The binder covered a largely helical surface of a bacterial DUF4286 domain-containing protein, where charged side chains lay among methionines, leucines and aromatic residues, bordered by strands and loops. Every structure and binding outcome described here was computed, and none was measured by experiment.

Target sequence: MYIYNVTVNIEKSVHDEWLAWMKETHIPDVMSTGMFVSNRILHVMVEEEAGITYSIQYEVKDMETLKLYHEMYAPKLQAEHTEKFKDKFVAFRTILRVEHNHKPE

Starting antibody Fv: VH: QVQLVQSGAEVKKPGASVKVSCKASGYTSDIPNIHWVRQAPGQGLEWMGWIVPAIGKTNYAQKVQGRVTMTADTSTSTAYMDLRSLRSDDTAVYYCARWDSDKNTMVWGQGTTVTVSS VL: DIVMTQTPLSLSVTPGQPASISCKSSQSLLYQGAVYLLYWYLQKPGQPPQLLIYEADRRASGVPDRFSGSGSGTDFTLKISRVEAEDVGIYYCMQDLQGPQTFGQGTKVEIK

The two are predicted to dock like this:
Amino acid sequence: MYIYNVTVNIEKSVHDEWLAWMKETHIPDVMSTGMFVSNRILHVMVEEEAGITYSIQYEVKDMETLKLYHEMYAPKLQAEHTEKFKDKFVAFRTILRVEHNHKPE
Amino acid sequence: QVQLVQSGAEVKKPGASVKVSCKASGYTSDIPNIHWVRQAPGQGLEWMGWIVPAIGKTNYAQKVQGRVTMTADTSTSTAYMDLRSLRSDDTAVYYCARWDSDKNTMVWGQGTTVTVSS
Amino acid sequence: DIVMTQTPLSLSVTPGQPASISCKSSQSLLYQGAVYLLYWYLQKPGQPPQLLIYEADRRASGVPDRFSGSGSGTDFTLKISRVEAEDVGIYYCMQDLQGPQTFGQGTKVEIK
Repeated sequence: MYIYNVTVNIEKSVHDEWLAWMKETHIPDVMSTGMFVSNRILHVMVEEEAGITYSIQYEVKDMETLKLYHEMYAPKLQAEHTEKFKDKFVAFRTILRVEHNHKPE
Repeated sequence: QVQLVQSGAEVKKPGASVKVSCKASGYTSDIPNIHWVRQAPGQGLEWMGWIVPAIGKTNYAQKVQGRVTMTADTSTSTAYMDLRSLRSDDTAVYYCARWDSDKNTMVWGQGTTVTVSS
Repeated sequence: DIVMTQTPLSLSVTPGQPASISCKSSQSLLYQGAVYLLYWYLQKPGQPPQLLIYEADRRASGVPDRFSGSGSGTDFTLKISRVEAEDVGIYYCMQDLQGPQTFGQGTKVEIK
């Protein structure tokens, strides 16, 4: 199990529009590819000089599926985000491997 | 356990075609790529391509591009590799393989020997 | 194509002694700054390949802990801490960074 994590710093001027669009359009479009098991969007609660930071996490079963997402779907979906919010955000992408998942009884 | 069972050995003449099947059996929840790998006698492993059965997306090695078609029938959990215009250097054991995400391993079929001779 | 070069091509080992196999790729196997897509297989005589190591240093399910993988960039190593008779066969490294997926030439491991 891996997490495809996208860290976005979005300008305050478009934050509400961006967050609504993420929840209602973009994240559903990413999930509709069938490549990801689940999604979570998290507000990173830190004091910042500019913008607002979010972590958008997509769970994926294996590396092969993540590679398929990047090959087939990611270019178009990332271009849609960039076109709509050009020069209003920066993004940083990381891949996390789930080493342990503990659940209480 | 996921198991991959391939069709039996084939003997073909140059210019003919061969279609190898690979049937998945046992329990699985994955949406896997099916890889095809071949091994000529006394030689190393050679990747031929893969297919994503759920959507029919394929990727072929350049060496076999234009001569190979990979297909899948999701209702029977069976993948197929069709190699056309056979040559003597296509003589090999052909394997199918898939990733098992529950066990973090690759599951391989038993192999199918294809012999191309005049 | 990414060229995978294994050394040595043949290795004769006394039972219980360590063995080490090198694999070098013609370019970095780092995927998206995160993971090296380098895999190690063992092919025993008359059998299909079996996966030993995935993502450079992760043991596949059921693989004994005497097998370990390491490396980064273009240089990777498979180590067998104590070779056993059942470890005889041909070892292949394989890259899955980009198509076409490519294998090393193989390293034959024998017991002497």

Residues were numbered sequentially along each chain, rather than by an antibody convention; those not marked heavy or light belong to the target. Initially, heavy His35 hydrogen-bonded to Glu64, heavy CDR2 lay against Leu68 and Met72, and light Asp96 formed a salt bridge with Lys67. Light CDR1 and CDR2 reached the strand residues Tyr2, Ile95 and Arg97. Each trial mutated the best design so far, termed the template.

The first trial changed light Arg58, in CDR2, to Asp. Of the two designs, the template was the better predicted binder. The arginine had formed a salt bridge with Glu99 while resting against the like-charged Arg97. Aspartate paired with Arg97 instead, which apparently did not repay the loss of the packing and the Glu99 bridge.

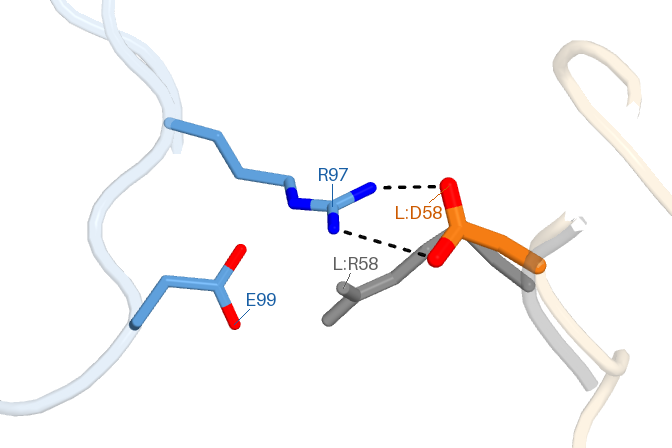
Light Arg58 to Asp beside target Arg97 and Glu99, with the old side chain gray, the new one orange and target residues blue. The close-ups each come from a single predicted structure, whose polar contacts are dashed; the text counts only contacts that most of the models share.

Light Arg58 was next mutated to Lys, and predicted affinity decreased. Lysine kept the same contacts with Arg97 and Glu99, so these did not explain the result. Elsewhere, heavy Ser29 lost its hydrogen bond to Lys61.

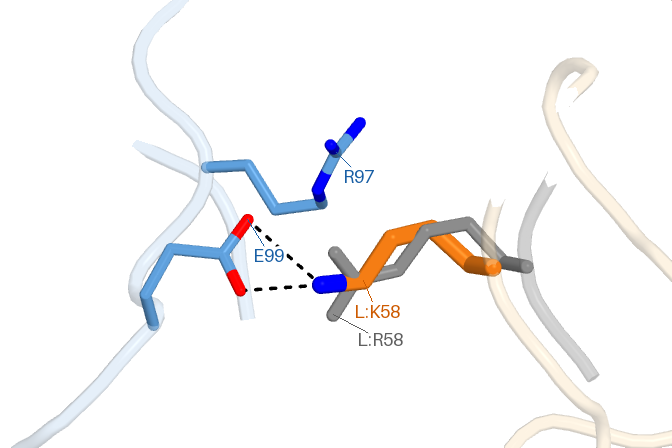
Light Arg58 to Lys, with target Arg97 and Glu99.

Changing heavy His35, in CDR1, to Val gave looser modelled binding. Valine, short and nonpolar, could not replace the hydrogen bond to Glu64 and made no lasting target contact. Heavy Asn33 also ceased to pack against Glu64, suggesting that the histidine helped seat this acidic side chain.

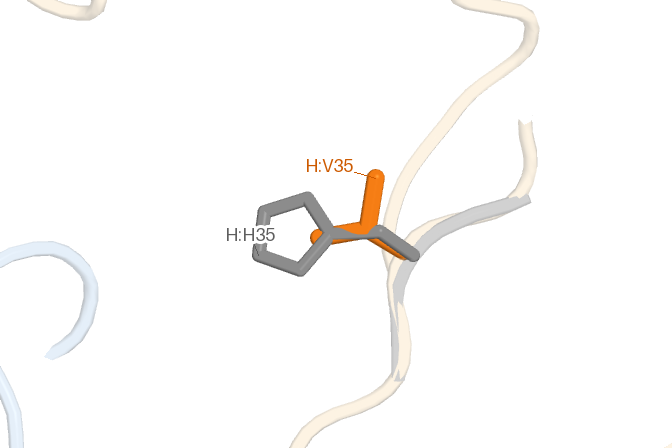
Heavy His35 to Val, with the old binder superposed on the new pose and no target residue near enough to draw.

When light Glu55, in CDR2, was replaced by Phe, the predictions favored the template over the variant. Glutamate had hydrogen-bonded to Tyr2 and formed a salt bridge with Arg97. The phenyl ring lay against Tyr2 and Met63, but nonpolar contact seemed a poor substitute for those two bonds.

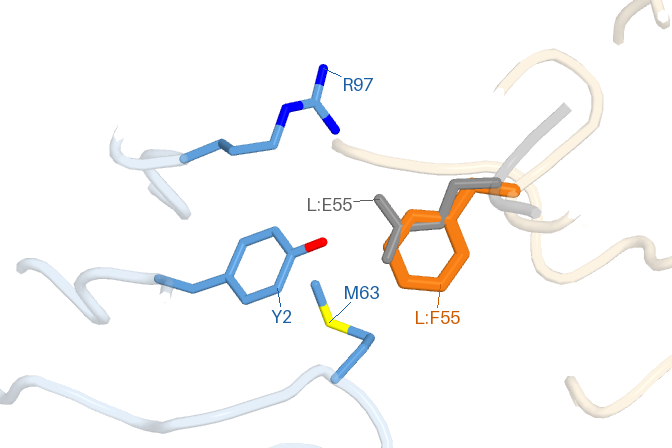
Light Glu55 to Phe, with target Tyr2, Met63 and Arg97.

Heavy Ala54, in CDR2, was mutated to Lys, and predicted affinity increased. Alanine had made no consistent contact, whereas lysine reached the loop residues Gly34 and Met35 and hydrogen-bonded to the Gly34 backbone. Heavy Asn33 also gained a hydrogen bond to Glu64, although heavy Ser29 lost its bond to Lys61. The longer reach and the added bond to Glu64 may both have helped. This variant became the template.

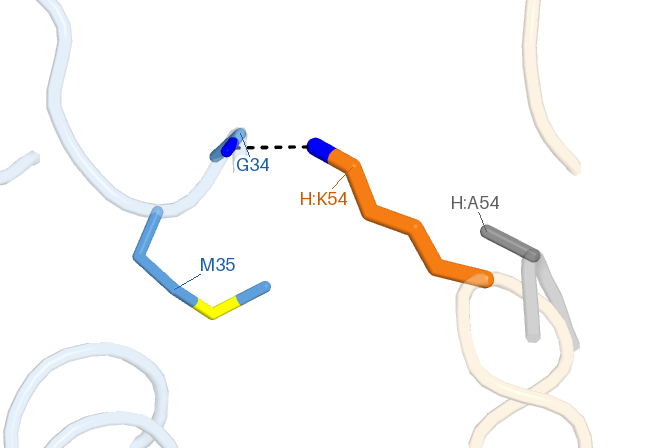
Heavy Ala54 to Lys, with target Gly34 and Met35.

Changing the framework residue light Tyr54 to Phe loosened computed binding. Both rings only grazed Tyr2, and the contacts offered no reason why removing the hydroxyl mattered.

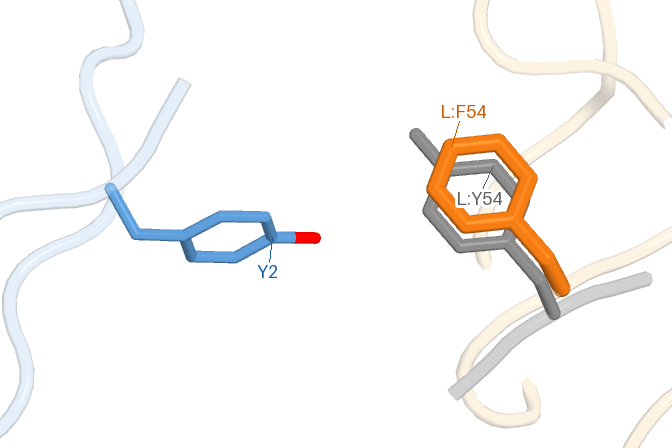
Light Tyr54 to Phe, with target Tyr2.

The next trial combined light Tyr31 to Glu, in CDR1, with light Arg58 to Trp. The template was by far the better predicted binder. The tyrosine had packed against Met63, Lys67 and Ile95 and hydrogen-bonded to His70, while the arginine had paired with Glu99. The variant could not be placed reliably on the target, so its contacts were uncertain, and neither mutation could be blamed alone.

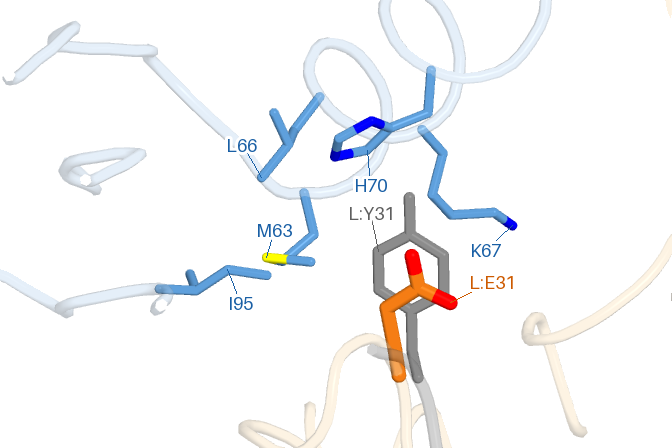
Light Tyr31 to Glu, with target Met63, Leu66, Lys67, His70 and Ile95.

With light Arg58 mutated to Leu, predicted affinity fell. Leucine preserved the packing against Arg97 and removed the like charge, but gave up the Glu99 salt bridge. Relieving repulsion was apparently worth less than the interactions that arginine supplied.

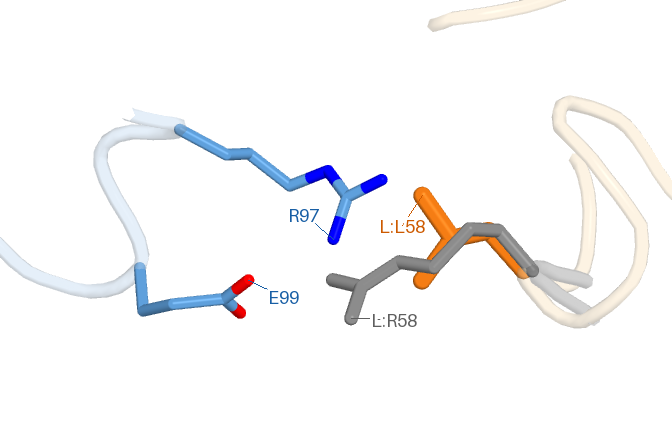
Light Arg58 to Leu, with target Arg97 and Glu99.

Introducing heavy Ile55 to Val, in CDR2, together with light Ala34 to Val, in CDR1, gave much looser modelled binding. The isoleucine had rested on Leu68 and Met72, whereas the shorter valine merely brushed Met35 and Tyr73. Light Val34 still met Ile95, but light Tyr31 lost contact with Ile95 and light Val35 with Met63. Poorer hydrophobic packing on either chain could have contributed.

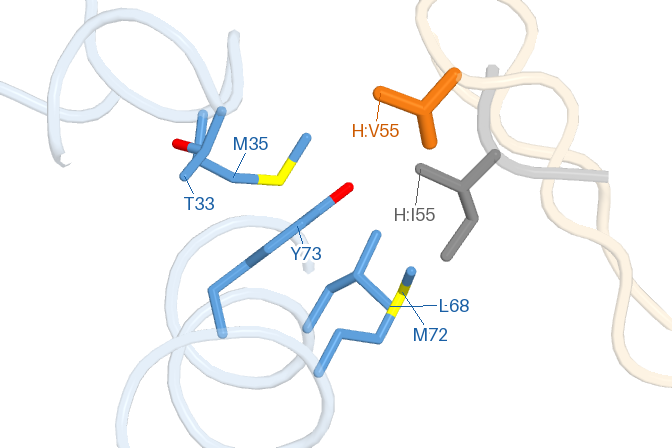
Heavy Ile55 to Val, with target Thr33, Met35, Leu68, Met72 and Tyr73.

Between the template and a variant changing light Glu55 to Ser, the template was predicted to bind far better. Serine scarcely reached Tyr2, losing both the hydrogen bond there and the Arg97 salt bridge. Heavy Asn33 and heavy Lys54 also lost hydrogen bonds, although light Gln32 gained one to His70. Unlike phenylalanine, serine offered almost no packing in return.

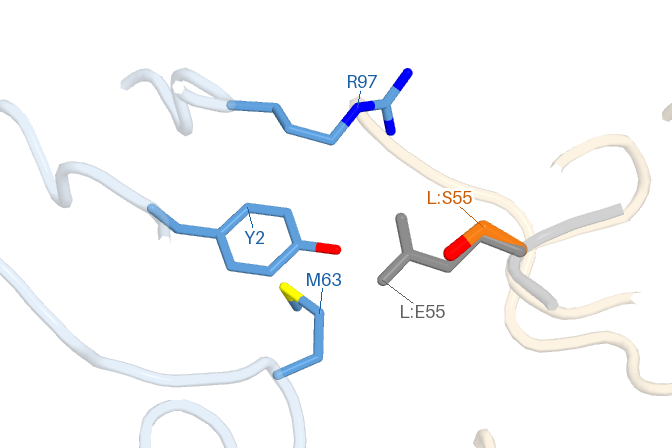
Light Glu55 to Ser, with target Tyr2, Met63 and Arg97.

Heavy Ser101 to Gly was then paired with light Leu97 to Asp, one in each CDR3, and predicted affinity decreased. Glycine surrendered most of the serine's packing against Lys61 and Asp62. The aspartate, like the leucine before it, stayed at the fringe of Lys67 and formed no salt bridge despite its complementary charge. The two effects could not be separated.

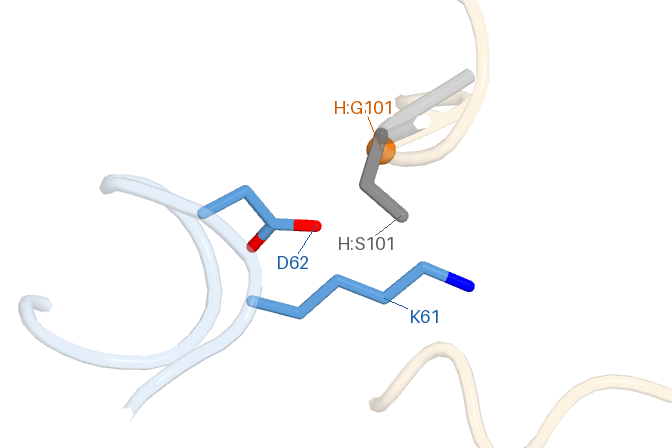
Heavy Ser101 to Gly, with target Lys61 and Asp62.

Changing light Gln32, in CDR1, to Arg gave tighter computed binding. Arginine retained the glutamine's packing against His70 and Ile95 and added a hydrogen bond to His70. Its longer side chain, rich in donors, probably reached the imidazole more readily. The mutation joined heavy Lys54 in the template.

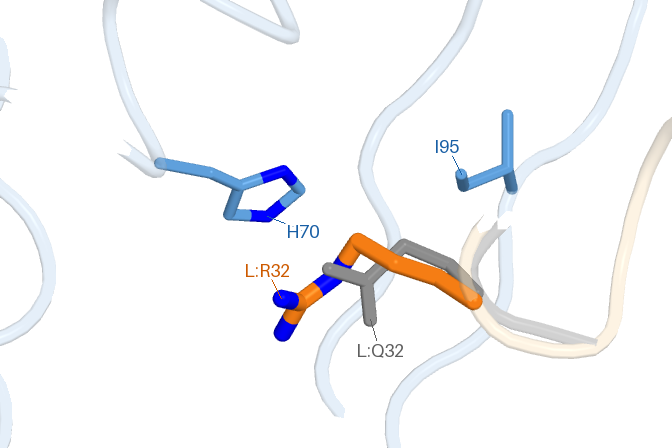
Light Gln32 to Arg, with target His70 and Ile95.

Heavy Ile55 to Thr was tried together with light Arg58 to Ser. Of the two designs, the template had much the higher predicted affinity. Threonine still touched Met72, but brought a hydroxyl to a hydrophobic patch. Serine hydrogen-bonded to Arg97 without replacing the Glu99 salt bridge, and heavy Lys54 lost its hold on Gly34. Either mutation might have carried the cost.

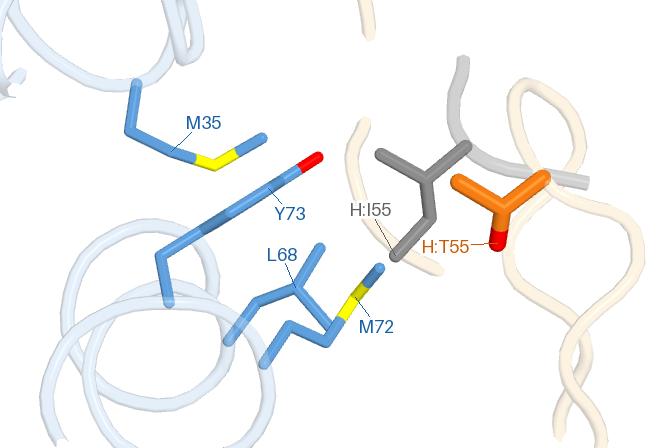
Heavy Ile55 to Thr, with target Met35, Leu68, Met72 and Tyr73.

Heavy Ile55 to Leu was combined with light Gly99 to Leu, in CDR3, and predicted affinity rose. Where isoleucine had contacted Met72, heavy Leu55 settled against Met35, Leu68 and Tyr73, and heavy Lys57 gained contact with Leu68. Leucine branches farther from the backbone, which may have suited this hydrophobic cluster. Light position 99 made no persistent target contact before or after, but an indirect contribution could not be excluded. Both mutations were carried forward.

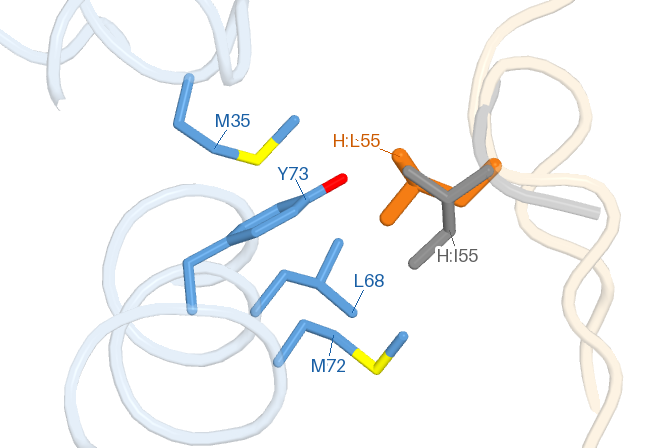
Heavy Ile55 to Leu, with target Met35, Leu68, Met72 and Tyr73.

Changing light Glu55 to Trp gave far looser modelled binding. The indole lay against Tyr2, Met63 and Arg97, yet made neither the glutamate's hydrogen bond nor its salt bridge. Small and large replacements had thus both fared worse, implying that the position depended on the carboxylate more than on bulk.

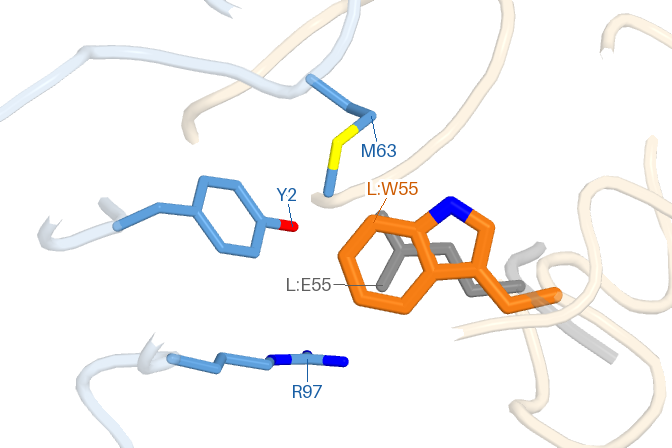
Light Glu55 to Trp, with target Tyr2, Met63 and Arg97.

The best design overall carried heavy Ala54 to Lys, heavy Ile55 to Leu, light Gln32 to Arg and light Gly99 to Leu. It was predicted to bind far better than the starting Fv, and its interface was modelled with confidence.

Final sequence: VH: QVQLVQSGAEVKKPGASVKVSCKASGYTSDIPNIHWVRQAPGQGLEWMGWIVPKLGKTNYAQKVQGRVTMTADTSTSTAYMDLRSLRSDDTAVYYCARWDSDKNTMVWGQGTTVTVSS VL: DIVMTQTPLSLSVTPGQPASISCKSSQSLLYRGAVYLLYWYLQKPGQPPQLLIYEADRRASGVPDRFSGSGSGTDFTLKISRVEAEDVGIYYCMQDLQLPQTFGQGTKVEIK

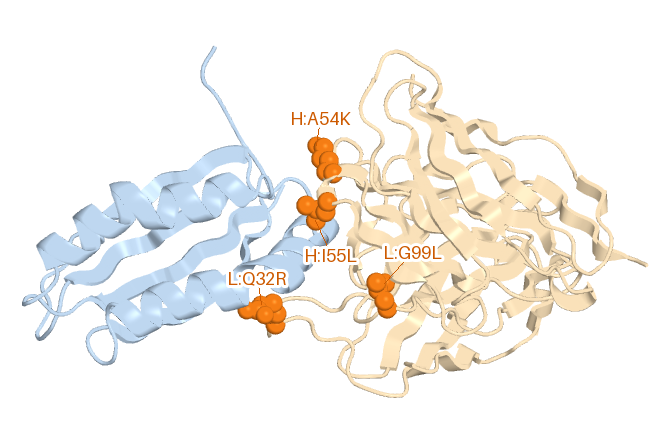
The whole final complex, with the target pale blue, the binder pale orange and side chains that differ from the start as orange spheres.

Taken together, the predictions favored specific partners for the target's polar residues: glutamate at light 55 for Tyr2 and Arg97, arginine at light 58 for Glu99, histidine at heavy 35 for Glu64, and arginine at light 32 for His70. Lysine was preferred to alanine at heavy 54, although its loop contacts did not persist in the final model. Paired mutations gave more tentative support to leucine at heavy 55 against Met35, Leu68 and Tyr73, tyrosine at light 31, and serine at heavy 101. Light Asp96 retained its salt bridge with Lys67 but was never varied. The predictions disfavored trading hydrogen bonds or salt bridges for hydrophobic bulk, replacing light Arg58 even with lysine, and combinations that shortened heavy 55.